Q: The target is the phosphohistidine phosphatase SixA from Acidithiobacillus.

Target sequence: MQLVLVRHGKAEDPAARPSDLERELTTTGRSTVKGMAKGLRLCVSGKVVIWTSPLPRARQTADILANAFAVKKIREHDAIAAGDLEVLASDWRDLDPQPKALILVGHQPHLGNWAERLTGAVLPIKTAAALAVDLDEDNALSGMLRWYAHPKALAGLADH

Starting minibinder: MIKEVLDNISDVSREIVEILLEDLGIKTVKVDKNGIVTLETEDGEVLFTFPLYEPIPEQEIKK

Structure prediction before any mutation:
């Protein structure tokens, strides 16, 4: 199974809302995610499952991805926001049937920490960037980095 | 050399690398000691990072 980690798109400045929990994608953030989603669709084939942090900026990113992948259901998963990779791994092992790819939409620093833990790679994960990990079937918390892509790289793939 | 990189990666990564080299203004190709390749713009923005199947010497190539 491929694990695809996506950092939510550009969100409102912290000063625009009373709390971080309410921050939403900007117009630019939505446009960037739409562009990268088209490119990501070309990099990931077969059945896709989408899990997201319940925070609005992540859910809104996941909704755009779901539309691009023609996925009808998104799972909000509190462990993505909480940074609990062990809970996530326990739950993705129970997916039946196993998808070709599981897309997780989340936040820094958790995504960077997970990428390093799973693959050893240290990655400068930008908003709307994505990375793919080929998970080891024998070990839920190890894999190999397939690629990391800035949203411009993914959008460029779609326009080519 | 860029050819050594292109011959040493997955088909999906090769397609992305070729497009980035042609269309998106890659100025620097870095290969670290662990065989991780990073493609950067002139401003140092990381556009794409991927592993090689077999390590090559650590290097930096400017375009």
């Amino acid at each position: 199974m491929q694990l695809v980690l996506v950092r939510h798109g550009k969100a409102e400045d912290p000063a625009a809302r009373p709390s971080d929990l309410e921050r939403e994608l900007t117009t630019t953030g939505r446009s960037t995610v739409k562009g990268m989603a088209k490119g990501l669709r070309l990099c990931v084939s077969g059945k896709v499952v989408i899990w997201t942090s319940p925070l609005p900026r992540a859910r809104q990113t996941a909704d755009i991805l779901a539309n691009a992948f023609a996925v009808k259901k998104i799972r909000e998963h509190d462990a993505i926001a909480a940074g609990d990779l062990e809970v996530l791994a326990s739950d993705w092992r129970d997916l039946d049937p196993q998808p070709k790819a599981l897309i997780l939409v989340g936040h820094q620093p958790h995504l960077g920490n997970w990428a390093e833990r799973l693959t050893g790679a240290v990655l400068p994960i930008k908003t709307a960037a994505a990375l793919a990990v080929d998970l080891d079937e024998d070990n839920a918390l190890s894999g190999m980095l397939r690629w990391y892509a800035h949203p411009k790289a993914l959008a460029g793939l779609a326009d080519h | 050399m860029i050819k050594e990189v292109l011959d040493n990666i997955s088909d999906v990564s090769r397609e992305i690398v070729e497009i980035l080299l042609e269309d998106l203004g890659i100025k620097t190709v870095k290969v670290d000691k662990n065989g991780i390749v990073t493609l950067e713009t002139e401003d140092g923005e990381v556009l794409f990072t991927f592993p090689l199947y077999e390590p090559i010497p650590e290097q930096e190539i400017k375009k």

A: Every structure and binding outcome here is predicted by computation, and none is measured.

Q: What does V46W do in the first trial?

A: V46W is predicted to be harmless, ranking about level with the start, which stays the working design. Val46, in a binder loop, rests against the target's Pro124 and Tyr148. Tryptophan keeps Pro124 but trades Tyr148 for Leu123, so the gain and loss may cancel.

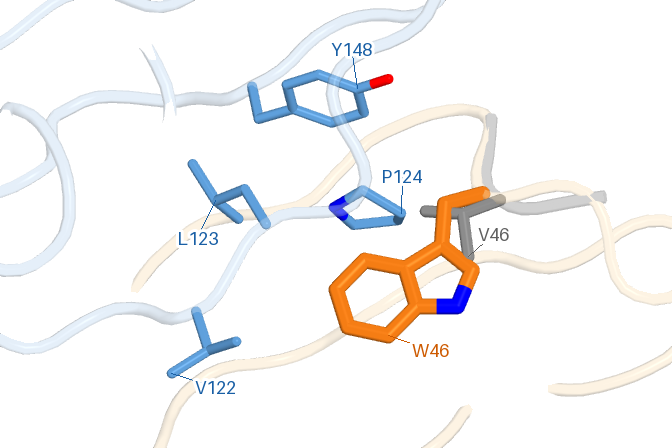
V46W, with the old side chain in gray, the new one in orange, and target residues Val122, Leu123, Pro124 and Tyr148 in blue. The close-ups each come from a single predicted structure, whose polar contacts are dashed; the text goes by what most predictions agree on, which may be fewer bonds.

Q: How about L20F, in the binder's second helix?

A: L20F ranks worse and is dropped. Leucine meets the target's Ala153, and phenylalanine reaches Leu157 as well. The added contact does not pay off, perhaps because a rigid ring is too bulky to sit comfortably against this target helix.

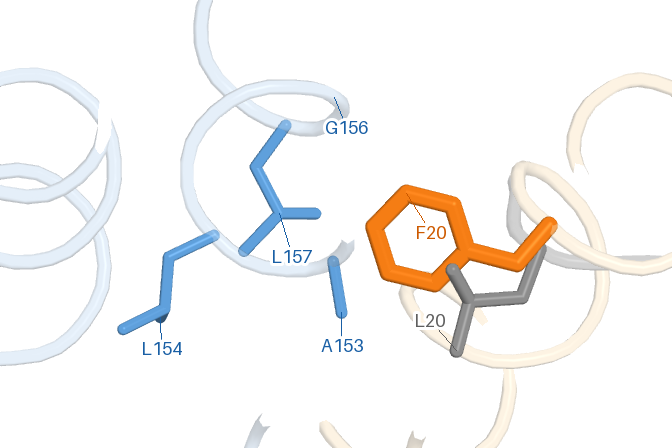
L20F beside target residues Ala153, Leu154, Gly156 and Leu157.

Q: What happens with T49F, in the binder's third strand?

A: T49F is predicted to impair binding, so threonine stays. Thr49 lies against the target's Leu123 and Tyr148 and shares a backbone hydrogen bond with Tyr148. Phenylalanine retains all this and adds Leu145. Elsewhere, binder Leu24 gains target Gly156, while binder Val46 loses target Pro124. Making room for the ring may disturb the neighboring fit.

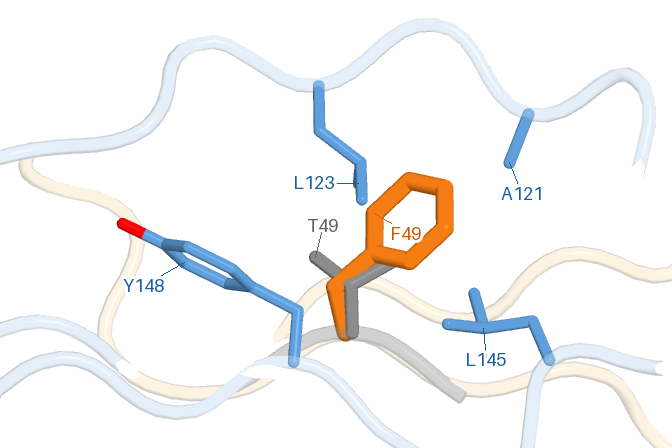
T49F with target residues Ala121, Leu123, Leu145 and Tyr148.

Q: And V46Y, back in the loop?

A: V46Y underperforms in silico and is set aside. Tyrosine touches the target's Pro124 and Tyr148 just as valine does, but the adjacent binder residue, Glu45, loses contact with target His150. That may reflect a small rearrangement of the loop.

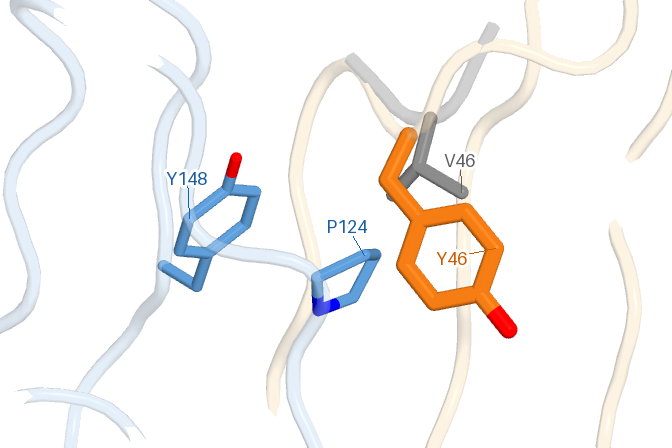
V46Y next to the target's Pro124 and Tyr148.

Q: What about V17A, in the second helix?

A: V17A is predicted to improve binding and enters the working design. Neither valine nor alanine has a lasting contact with the target here, but binder Glu15 now leans on target Leu157. The effect is probably indirect, with the smaller side chain letting the helix settle differently.

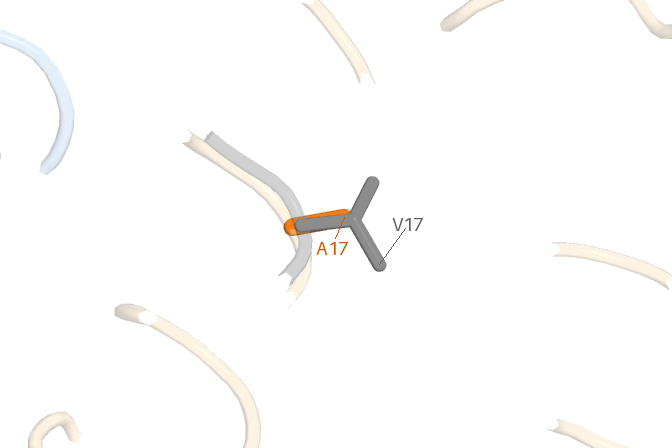
V17A, with no target residue near enough to be drawn.

Q: With Ala17 in place, how does I19K fare?

A: I19K ranks worse and is not kept. Ile19, also in the second helix, contacts the target's Leu157 and His160, whereas lysine holds only His160, and the binder shifts on the target. Binder Val12 leaves target Cys43, and binder Glu15 and Ile16 leave Leu157. In exchange, Ile16 meets His160, and binder Leu20 meets target Gly156 and Leu157. A charged side chain seems a poor substitute beside the nonpolar Leu157.

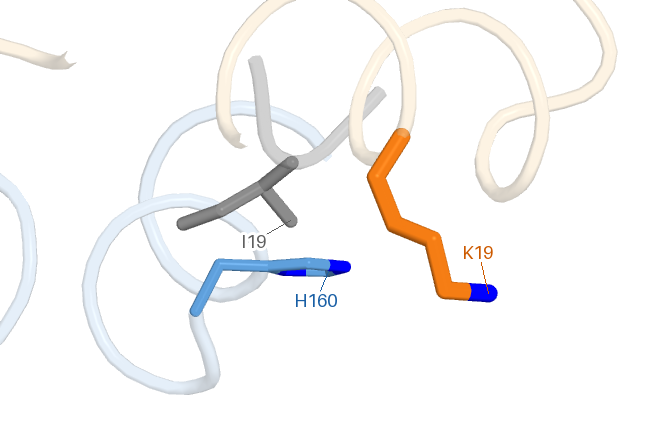
I19K and target His160, with the old binder laid onto the new pose.

Q: What does I19Q do at the same position?

A: I19Q is predicted to be harmful, and isoleucine remains. Glutamine only grazes the target's Gly156 and Leu157, and the hydrogen bond from binder Asp23 to target His160 disappears. Since glutamine is neutral, the problem it shares with lysine is probably the loss of a branched hydrophobic surface.

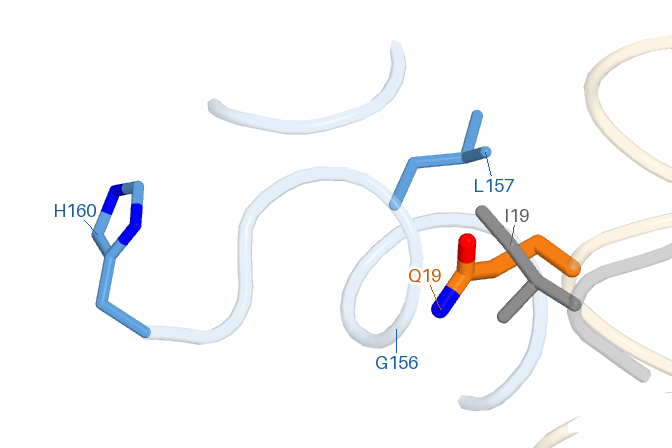
I19Q among target residues Gly156, Leu157 and His160.

Q: How does V12Y turn out, earlier in that helix?

A: V12Y ranks far worse and is discarded. Valine nestles against the target's Cys43, which tyrosine hardly brushes despite its size. A salt bridge between binder Glu45 and target Lys152 is also lost. The large ring may be unable to use the space that valine fills.

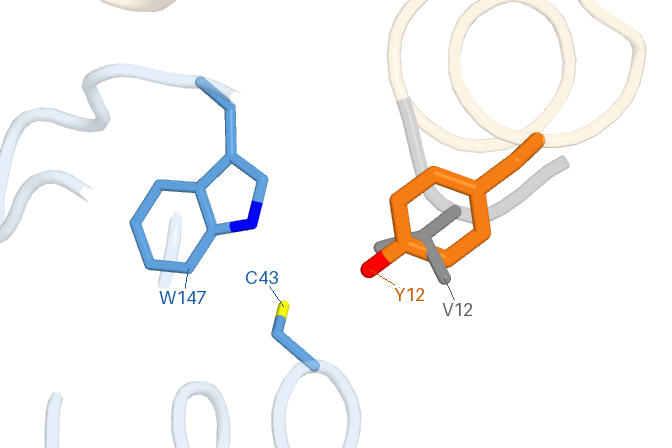
V12Y near the target's Cys43 and Trp147.

Q: What is the result for L20V?

A: L20V outperforms the working design in silico and is carried forward with Ala17. Valine keeps leucine's contact with target Ala153, and others form elsewhere: binder Ile19, Leu24 and Pro51 meet the target's Gly156, Lys152 and Arg146, respectively. A shorter side chain plausibly lets the surfaces close together, which also fits the result for phenylalanine here.

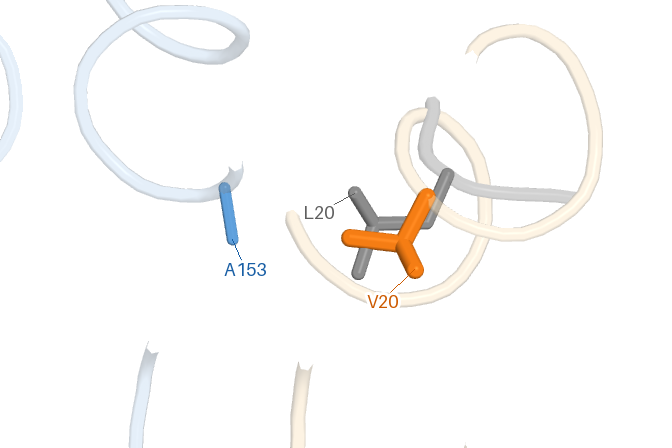
L20V facing target Ala153.

Q: And I19V, next door?

A: I19V ranks about the same, so the working design keeps Ile19. Both side chains contact the target's Gly156, Leu157 and His160, and with valine, binder Ile16 also reaches target Cys43. Set beside lysine and glutamine, this suggests that nonpolar character matters more here than exact length.

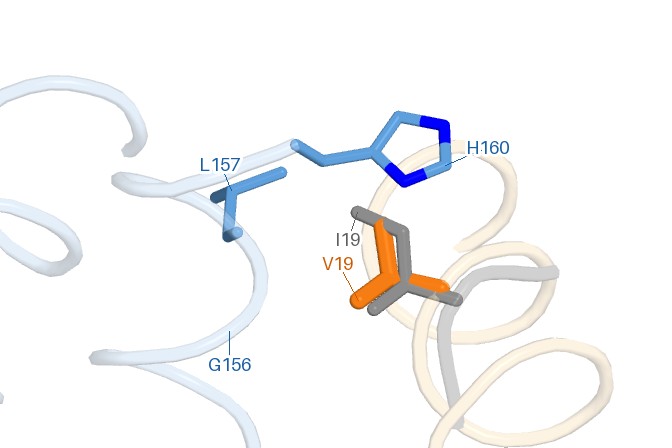
I19V with the target's Gly156, Leu157 and His160.

Q: What comes of L47Y, in the third strand?

A: Binding is predicted to be impaired by L47Y, so leucine stays. Both residues lie against target His150 and form a backbone hydrogen bond with it, and tyrosine also touches Lys152. With nothing visibly lost, the contacts do not explain the result.

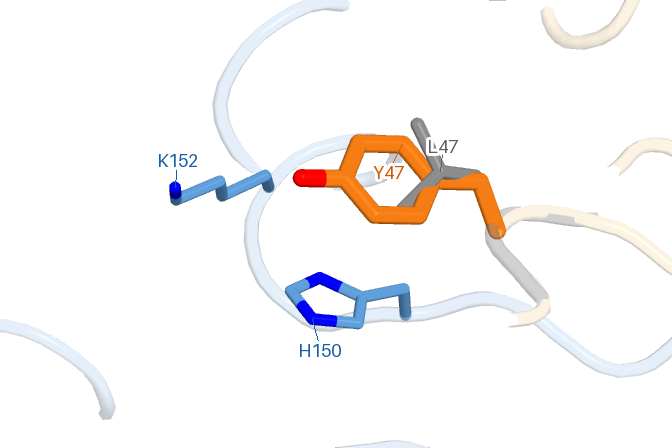
L47Y alongside target residues His150 and Lys152.

Q: How does V46F compare with the working design?

A: V46F underperforms by a wide margin in silico and is dropped. Phenylalanine keeps valine's target partners, Pro124 and Tyr148. Binder Leu24 gains target Ala153, while binder Pro51 loses target Arg146. The strand may sit differently, though these small changes hardly account for so large a fall.

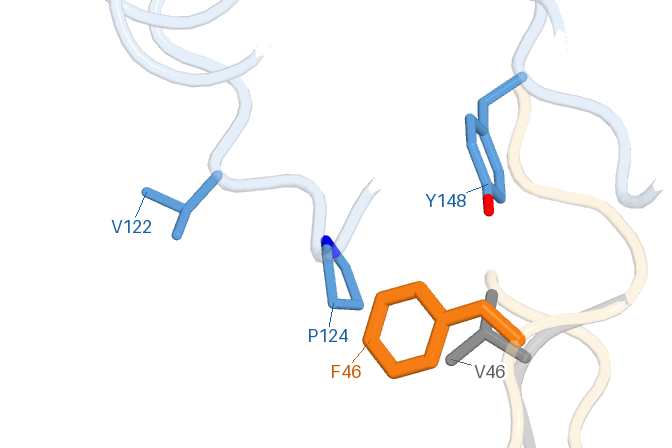
V46F beside the target's Val122, Pro124 and Tyr148.

Q: What about V46Y again, now with Ala17 and Val20?

A: This time V46Y ranks far worse, and Val46 stays. Tyrosine adds target Leu123 to Pro124 and Tyr148, and binder Glu45 gains a salt bridge with target Lys126, so the contacts offer no explanation. Bulk alone is not a sufficient reason either, since the larger tryptophan is tolerated in the starting design.

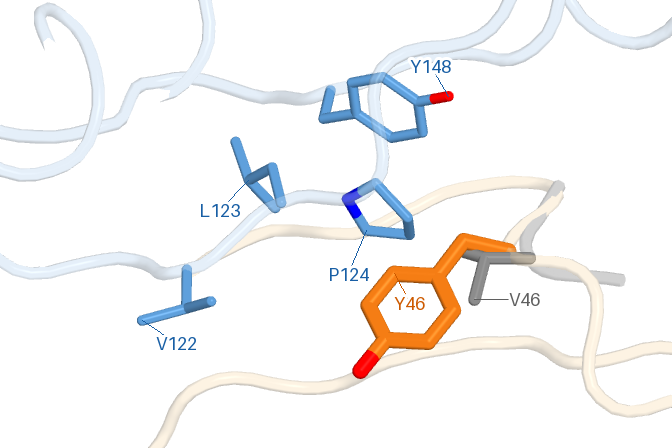
V46Y with target residues Val122, Leu123, Pro124 and Tyr148.

Q: What does I9T do, in the loop before the second helix?

A: I9T is predicted to be helpful and joins the working design. Neither residue holds a stable contact with the target, and the interface shows no change that explains the gain. A smaller, more polar side chain might suit the binder's own loop, but that is conjecture.

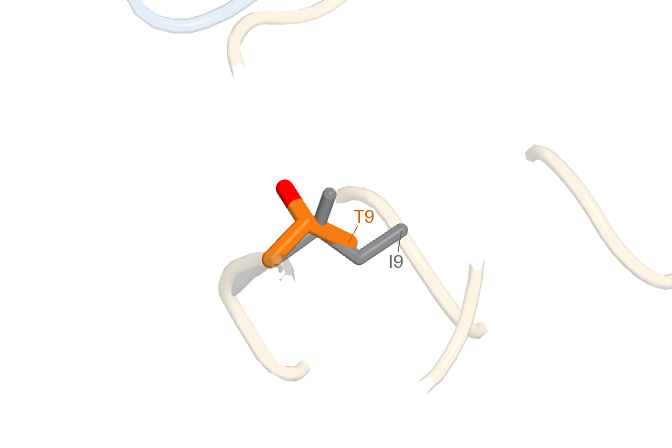
I9T, with no target residue close enough to show.

Q: With Thr9 included, how does E15P do?

A: E15P ranks worse, so glutamate is retained. Glu15 rests on target Leu157, presumably through the nonpolar stretch of its side chain, and proline gives up that contact. Proline also lacks the backbone amide hydrogen used in helical hydrogen bonds, so it may distort the second helix.

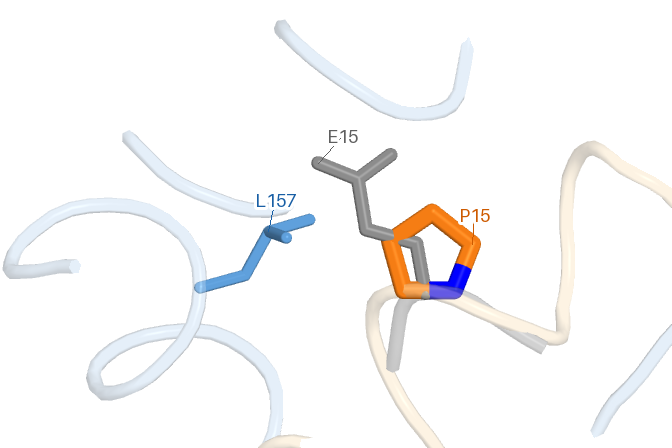
E15P near target Leu157.

Q: And F50V, in the third strand?

A: F50V is predicted to be very harmful and is left out. Phe50 only skims the target's Arg146 and Trp147. Valine skims Arg146 alone, and binder Pro51 loses its contact with that arginine. Such a large penalty at so light a contact suggests that the ring supports the binder's own fold or positions the strand.

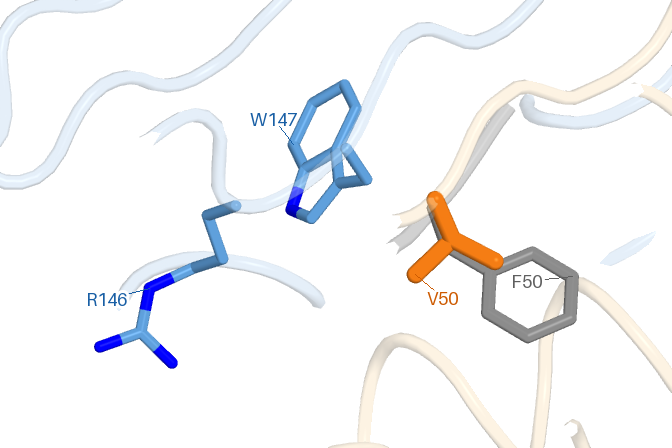
F50V with the target's Arg146 and Trp147.

Q: What happens with S13E, in the second helix?

A: S13E ranks far worse, and serine stays. Ser13 forms a hydrogen bond to the backbone of target Arg146. Glutamate replaces it with a salt bridge to that arginine and lies against target Trp147, which binder Phe50 now also meets. The short backbone bond may be worth more than the charge pair, since glutamate needs more room and is costly to strip of water.

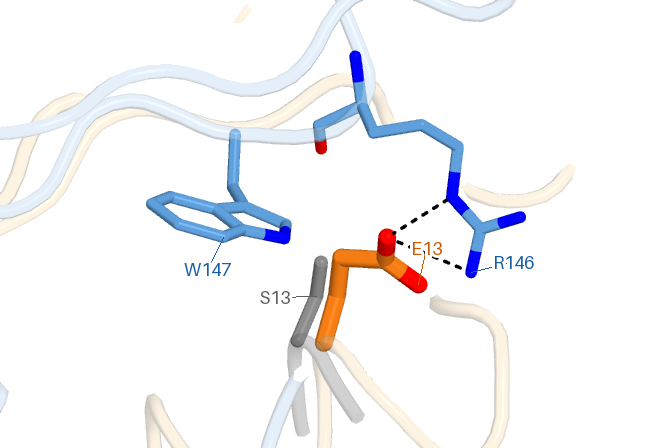
S13E next to target residues Arg146 and Trp147.

Q: How does V20L fare, restoring leucine?

A: V20L underperforms in silico, so Val20 is kept. Either residue touches target Ala153, but with leucine, binder Glu15, Ile19 and Leu24 lose the target's Leu157, Gly156 and Lys152, respectively. This supports the idea that a longer side chain props the helices apart.

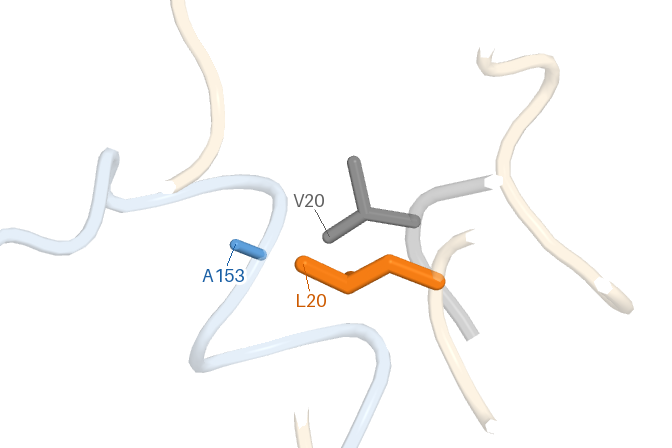
V20L opposite target Ala153.

Q: Which design is best overall?

A: The one carrying the replacements I9T, V17A and L20V, which ranks far better than the start and has a confidently predicted interface.

Its sequence: MIKEVLDNTSDVSREIAEIVLEDLGIKTVKVDKNGIVTLETEDGEVLFTFPLYEPIPEQEIKK

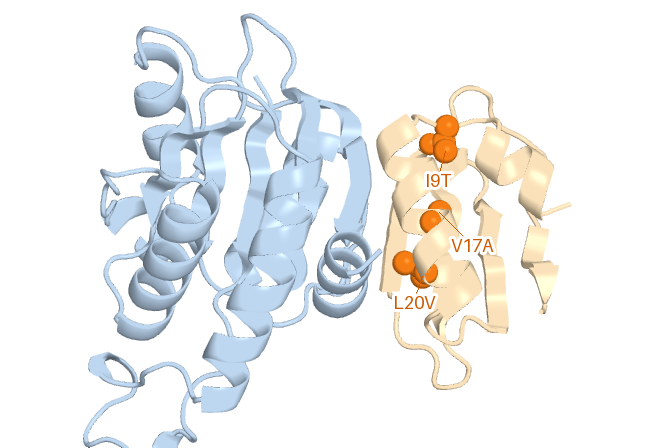
The whole final complex, with the target in pale blue, the binder in pale orange, and the side chains changed by I9T, V17A and L20V as orange spheres.

Q: What does this target want from a binder?

A: The predictions favor a strand and a helix working together. On the strand, binder Leu47 and Thr49 make backbone hydrogen bonds with target His150 and Tyr148, respectively. Binder Phe48 covers the target's Trp147, Tyr148 and Ala149, and binder Pro51 meets its Leu145 and Arg146. Just before the strand, binder Glu45 hydrogen bonds to His150, and valine is the safest choice at 46, against target Pro124 and Tyr148. Binder Phe50 is favored over valine despite its faint contact.

On the helix, they favor serine at 13 for the bond to target Arg146, a branched hydrophobic residue at 19, and a compact valine at 20 opposite target Ala153. Binder Glu15 and Ile16 join Ile19 around target Leu157, and binder Leu24, just past the helix, reaches target Lys152. Away from the interface, they prefer Thr9 and Ala17.

They disfavor lysine or glutamine at binder position 19, glutamate at 13, proline at 15, tyrosine at 12, 46 or 47, and phenylalanine at 20, 46 or 49. No aromatic replacement tried here ranks better, even when it touches more of the target, so the predictions favor a close fit over added bulk.